Client: The target is a bacterial RiboL-PSP-HEPN domain-containing protein.

Target sequence: MNSNQSNNSKFYDEFQSGINKIISQTNNDEFHNKLYYSNVISLMEKYLYDLFINKISSDRNALVTLGTLNKFSNVSLKIPYLLHNKVEDFIINAMKNIVWHRLNDIDVFYKKVLRIQFNLNRNILNVLKIRHDIVHRNGFDLDGNMIEITDQKLETCIDLIIRFISDIDEKYQALQK

Starting minibinder: SAMDRFLQLLKDLDEVGAVKADGTISLDEFEALRRDPDVRHLFDDLTSSELRDSMAIAFVASAGADGDLSDSDDN

Backbone model:
């Protein structure tokens, strides 16, 4: 009766596979949990990047729309590079230079190009702040206090990121025709 | 393709000396060239929509050409 069977994208399947590997390895170890916390965000970034690059690579109108955003239209055309190299390689390099966990920026790309608005909240943004301290402050906050990542904090992070990505993937699947 | 014709337009503009010595054209400079009686005929091989779309793609590519789009890496 219900024909709205959830079919996950291949990008979501890869994301969930990575999450499952992290879950299978957790053993209440604060050092490893900091690494896993960072890796959860890396899996999120890869999902967002792979889905987006697939869209602009397969849909010329999506690529054109991307080029109309202020981030790109304020750039001068670089004639020697455009004439002597493959345009596609430079497009890919532009995408690689984006910071894919800067979710307020990526939300703009997804909204304008894919018509997908992120469901952002304070809890997701706090996860990103903690990840920043793990990666750039060796696991210490601005006050010099060690950040502790228990299994429970890691599980909360995982749940938040799964819900965030699942919402995006459902919208993505709903927009495919 | 329209992109191939757009790249040929850029080559023609460069050959007639319409491109700055640093090899760049801003959007404003490009629009001025479209109206310049000496070179506007070079634009005839593209429709307005083809030109607009090809320019948008070229902006994305130019942004990736040498990493000049360095936003601050991880904050």
């Amino acid at each position: 009766m219900n024909s709205n069977q959830s079919n996950n994208s291949k990008f979501y399947d890869e994301f969930q596979s990575g999450i499952n590997k992290i879950i299978s390895q957790t053993n209440n170890d604060e050092f490893h949990n900091k690494l896993y916390y960072s890796n959860v965000i890396s899996l999120m970034e890869k999902y967002l990047y792979d889905l987006f690059i697939n869209k602009i690579s397969s849909d010329r109108n999506a690529l054109v729309t991307l080029g109309t955003l202020n981030k790109f239209s304020n750039v001068s055309l670089k004639i020697p590079y455009l004439l002597h190299n493959k345009v596609e390689d430079f497009i890919i390099n532009a995408m690689k230079n984006i910071v894919w966990h800067r979710l307020n920026d990526i939300d703009v790309f997804y909204k304008k190009v894919l018509r997908i608005q992120f469901n952002l909240n304070r809890n997701i943004l706090n996860v990103l702040k903690i990840r920043h301290d793990i990666v750039h402050r060796n696991g210490f906050d601005l006050d010099g206090n060690m950040i502790e990542i228990t299994d429970q904090k890691l599980e909360t992070c995982i749940d938040l990121i799964i819900r965030f990505i699942s919402d995006i993937d459902e919208k993505y699947q709903a927009l495919q025709k | 393709s329209a992109m191939d014709r757009f790249l040929q337009l850029l080559k023609d503009l460069d050959e007639v000396g319409a491109v700055k010595a640093d090899g760049t054209i801003s959007l404003d400079e490009f629009e001025a060239l479209r109206r310049d009686p000496d070179v506007r005929h070079l634009f005839d091989d593209l429709t307005s929509s083809e030109l607009r779309d090809s320019m948008a793609i070229a902006f994305v590519a130019s942004a990736g050409a040498d990493g000049d789009l360095s936003d601050s890496d991880d904050n």

Consultant: All structures and effects of sequence changes here are computed predictions, not measurements.

Client: Would K11R with F30L be a gain or a loss for predicted binding?

Consultant: Neither, by prediction. In the binder's first helix, Arg11 rests against target Leu83 as Lys11 did. Leu30 loses the contact Phe30 had with target Leu77, but binder Ile25 now packs there, perhaps compensating. The starting design stays.

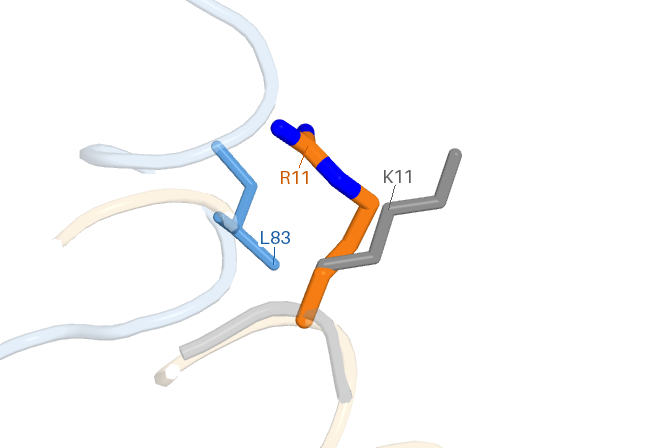
K11R beside target Leu83, with the old side chain gray, the new one orange and target residues blue. Here and below, any dashes link polar atoms that lie close in one sampled model; the discussion ignores those that don't recur across predictions.

Client: Is the N75R variant predicted to bind less well than the best design so far?

Consultant: No, comparable binding is predicted. Asn75, at the binder's tip, only grazes the target. Arg75 reaches target Val99 and hydrogen-bonds with Asn97, Arg131 and His136, yet these additions bring no advantage and are not kept.

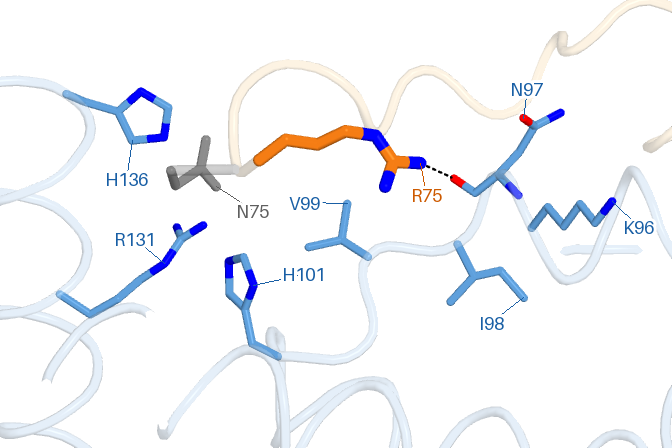
N75R near target Asn97, Val99, Arg131 and His136, with the old binder overlaid on the new pose.

Client: Would S62W with D74L make the binder better?

Consultant: Probably not; it looks far worse. Ser62, in the binder's fourth helix, hydrogen-bonds to the backbone of target Lys78. Tryptophan reaches more target residues but trades that bond for one to Ser76, and its bulk may crowd the site. Leu74 also loses the contact Asp74 had with target His136, so the blame cannot be separated.

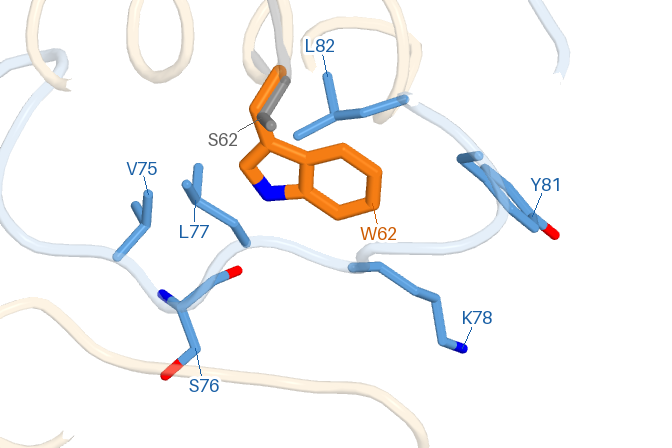
S62W among target Val75, Ser76, Leu77, Lys78 and Tyr81.

Client: Would you expect D74N to loosen the binder's hold?

Consultant: No, the predicted hold is unchanged. Asn74 leaves target His136 and merely brushes Arg102. That contact and the negative charge both seem dispensable, though nothing is gained.

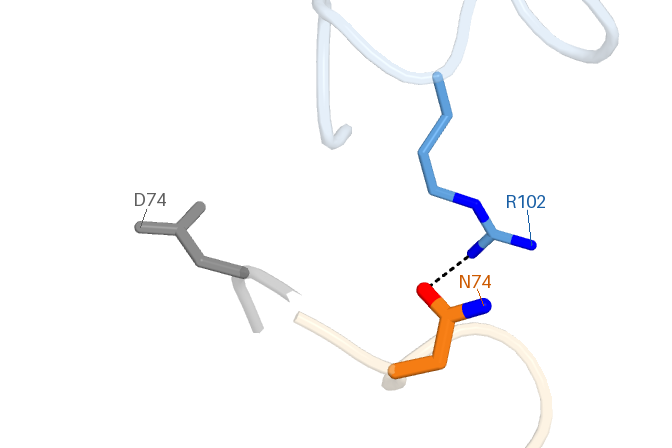
D74N near target Arg102, with the old binder overlaid on the new pose.

Client: Would V60L with G64M be a step backward?

Consultant: Yes, predicted binding worsens. Leu60 keeps valine's contacts with target Leu66, Phe72 and Ile91. Met64 reaches a hydrophobic patch around target Phe90, but the backbone hydrogen bond from Gly64 to target Asn93 disappears. Either larger side chain could be nudging the fourth helix out of place.

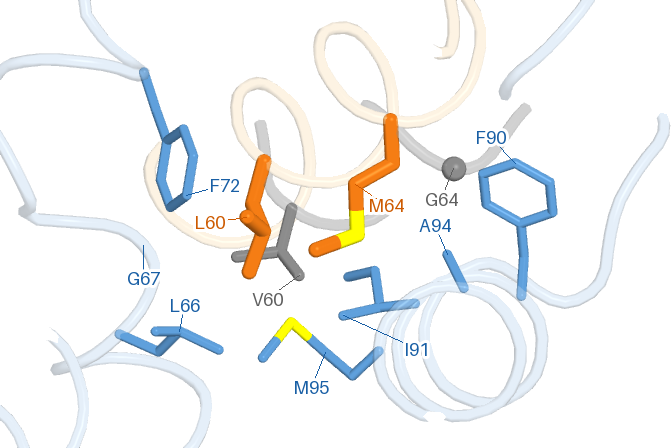
V60L and G64M among target Leu66, Phe72, Phe90, Ile91 and Met95.

Client: Would T24K with I25V be a gain or a loss?

Consultant: Neither is predicted. In this binder loop, Lys24 reaches target Lys78, where threonine hardly engaged the target. Val25 preserves both the backbone hydrogen bond to target Leu77 and the hydrophobic contact with Ile79, which may explain the tolerance. The starting design remains the best design so far.

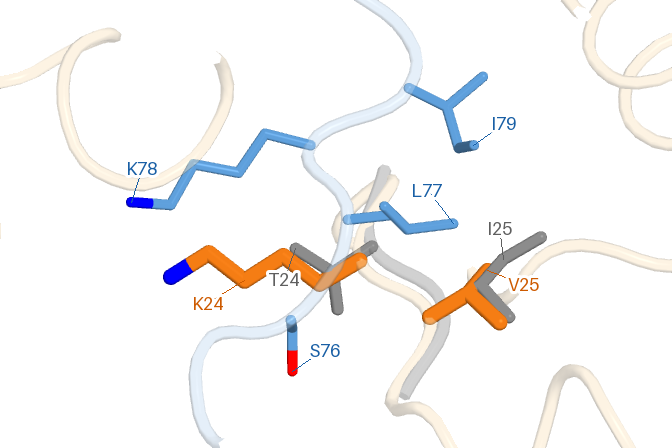
I25V and T24K beside target Ser76, Leu77, Lys78 and Ile79.

Client: Would the N75H variant be expected to bind less well?

Consultant: No, it should be comparable. Histidine makes no lasting contact, and asparagine had little to lose.

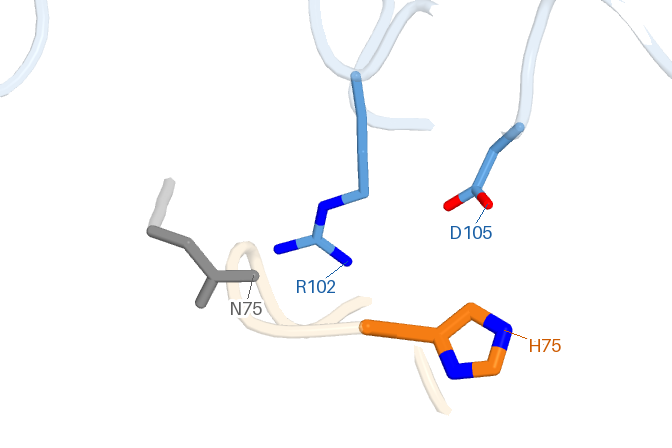
N75H near target Arg102 and Asp105, with the old binder overlaid on the new pose.

Client: Would F59A with L69I make the binder better?

Consultant: Probably, yes, and this candidate becomes the best design so far. Phe59 lay against target Phe72, Ser73, Val75 and Leu77, while alanine scarcely reaches them. Ile69, in the binder's tail, gives up leucine's contact with target Phe72. Lost contacts don't explain an improvement; the ring may have been too bulky, but neither change is isolated.

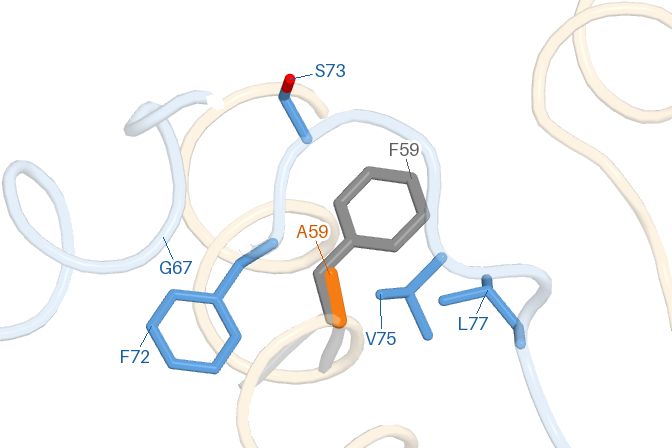
F59A facing target Phe72, Ser73, Val75 and Leu77.

Client: Would you expect D71N with N75E to loosen the hold?

Consultant: No, the modelled hold is unchanged. Asp71 only skimmed target Val99, whereas Asn71 hydrogen-bonds with Val99, Arg102 and Asp105. Glu75 finds no stable partner. Extra bonds from the tail again bring no benefit, so neither change is kept.

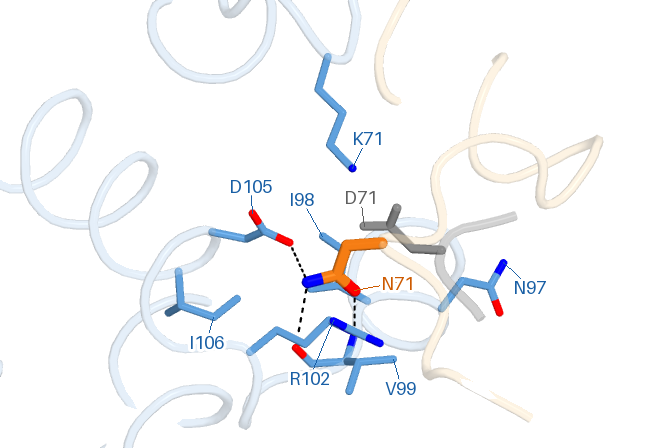
D71N among target Val99, Arg102 and Asp105.

Client: Would D14Y be a step backward?

Consultant: No, the prediction is more like standing still. Tyrosine extends from the first helix onto target Ile79 and Pro80, a nonpolar surface that aspartate hardly used. However, binder Leu10 and Ala58 lose touch with target Leu82, possibly cancelling the gain. Asp14 stays.

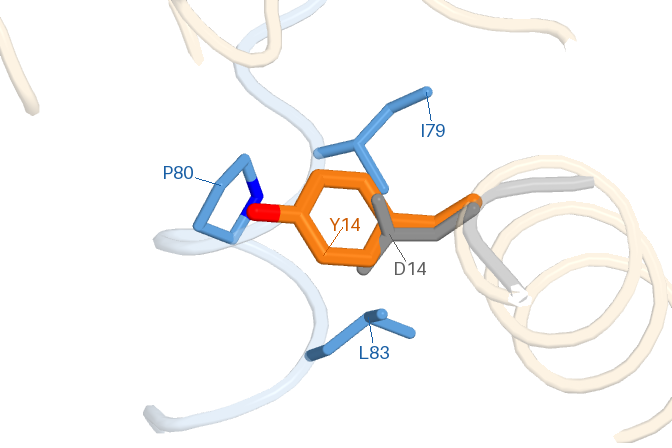
D14Y beside target Ile79, Pro80 and Leu83.

Client: Would D71S be a gain or a loss?

Consultant: Neither, as computed. A glancing contact with target Val99 becomes an equally faint one with Arg102, so the best design so far stands.

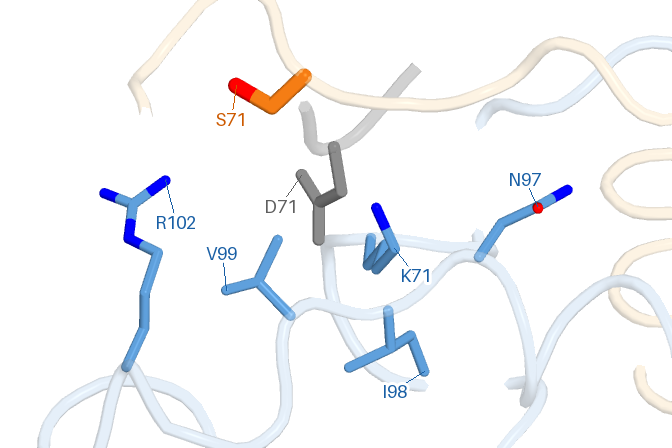
D71S near target Val99 and Arg102.

Client: Is the candidate with G64Q and D68Q predicted to bind less well?

Consultant: Yes, much weaker binding is predicted. Gln64 lies against target Asn93 and Ala94, but glycine's backbone bond to Asn93 is lost again. Binder position 68 has no lasting contact either way. That points toward position 64, although removing the charge of Asp68 could also matter.

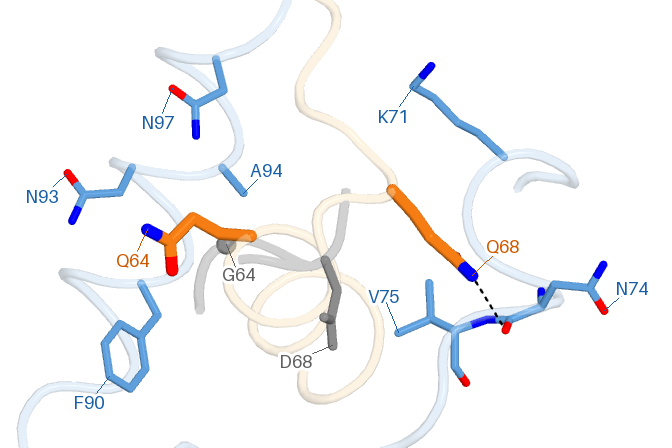
G64Q and D68Q with target Phe90, Asn93, Ala94 and Asn97.

Client: Would D14Y with I25L make the binder better?

Consultant: Probably, yes, and both are carried forward. Tyr14 again covers target Ile79 and Pro80, and Leu25 keeps isoleucine's backbone bond to Leu77 and contact with Ile79. Binder Phe6, Leu10 and Met55 now gather around target Leu77, suggesting a better hydrophobic fit. Since D14Y alone was neutral, Leu25 seems to matter, by itself or together with tyrosine.

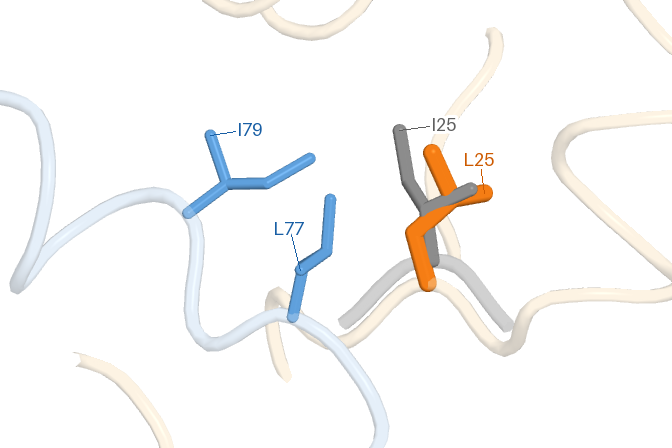
I25L beside target Leu77 and Ile79.

Client: Would you expect A59Q to loosen the hold?

Consultant: No, it is predicted to tighten it, giving a new best design so far. Where alanine barely reached, glutamine lies along target Ser73 and Val75 and hydrogen-bonds to their backbones. Its slender, polar side chain apparently suits this target loop.

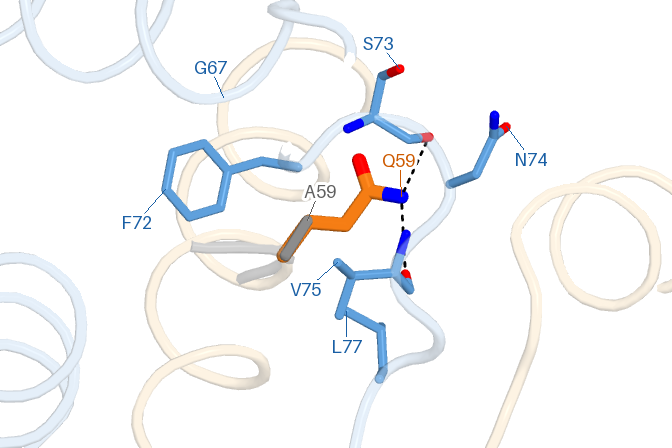
A59Q beside target Phe72, Ser73, Asn74 and Val75.

Client: Would S49R with S72A be a step backward?

Consultant: No, it is modelled as standing still, and neither is kept. Binder position 49 has no sustained target contact either way, and Ala72 sheds only serine's faint contacts with target Val99 and Arg102.

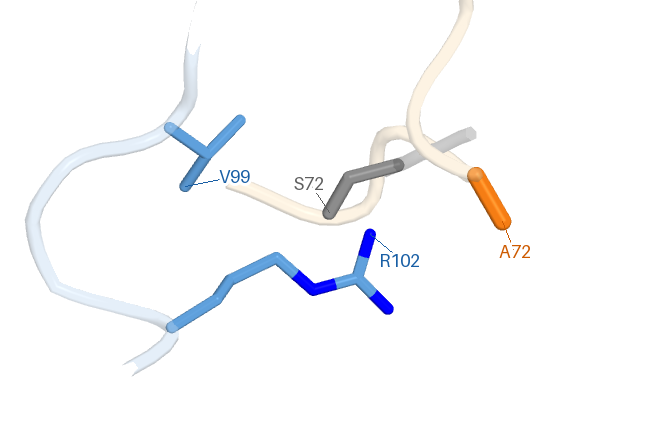
S72A near target Val99 and Arg102.

Client: Would L25H with S26N be a gain or a loss?

Consultant: A predicted loss. His25 still touches target Ile79, but the backbone bond to Leu77 goes, and binder Phe6 and Leu10 also lose Leu77. Asn26 drops serine's slight contact with target Ser76. The more polar histidine plausibly disturbs the hydrophobic cluster, though Asn26 may contribute.

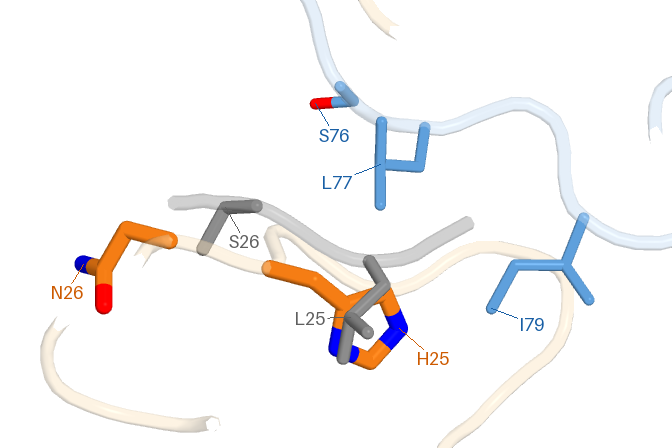
L25H and S26N beside target Ser76, Leu77 and Ile79.

Client: Which design comes out best overall?

Consultant: The one carrying D14Y, I25L, F59Q and L69I, predicted to bind far better than the start.

Final sequence: SAMDRFLQLLKDLYEVGAVKADGTLSLDEFEALRRDPDVRHLFDDLTSSELRDSMAIAQVASAGADGDISDSDDN

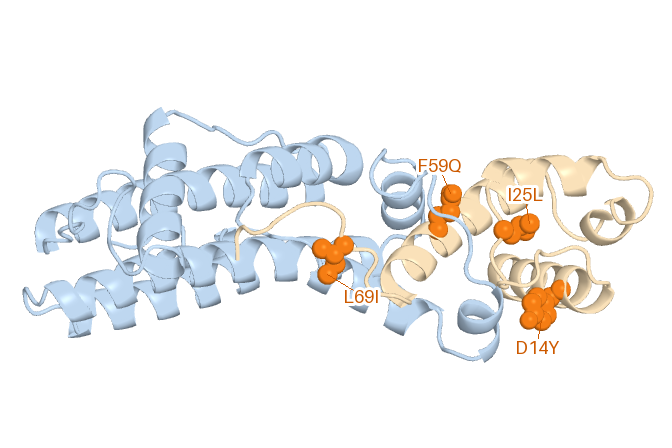
The final complex, with the target pale blue, the binder pale orange and side chains that differ from the start as orange spheres.

Client: What does this target want from a binder?

Consultant: The predictions favor hydrophobic cover for target Leu77, Ile79 and Pro80, supplied by binder Phe6, Leu10, Tyr14, Leu25 and Met55. Position 25 seems to need an aliphatic side chain, and backbone bonds from Gly23 and Leu25 hold this stretch of the target.

In the fourth helix, they favor glutamine at 59 to bond with the target backbone, and keeping Val60, Ser62 and Gly64 compact. Nearby, binder Asp53 and Asp66 form salt bridges with target Arg60 and Lys78, though neither was varied.

They argue against bulk at 60, 62 and 64 and histidine at 25, with the caution that each came paired with another change. Extra hydrogen bonds from tail positions 71 and 75 offer no predicted gain.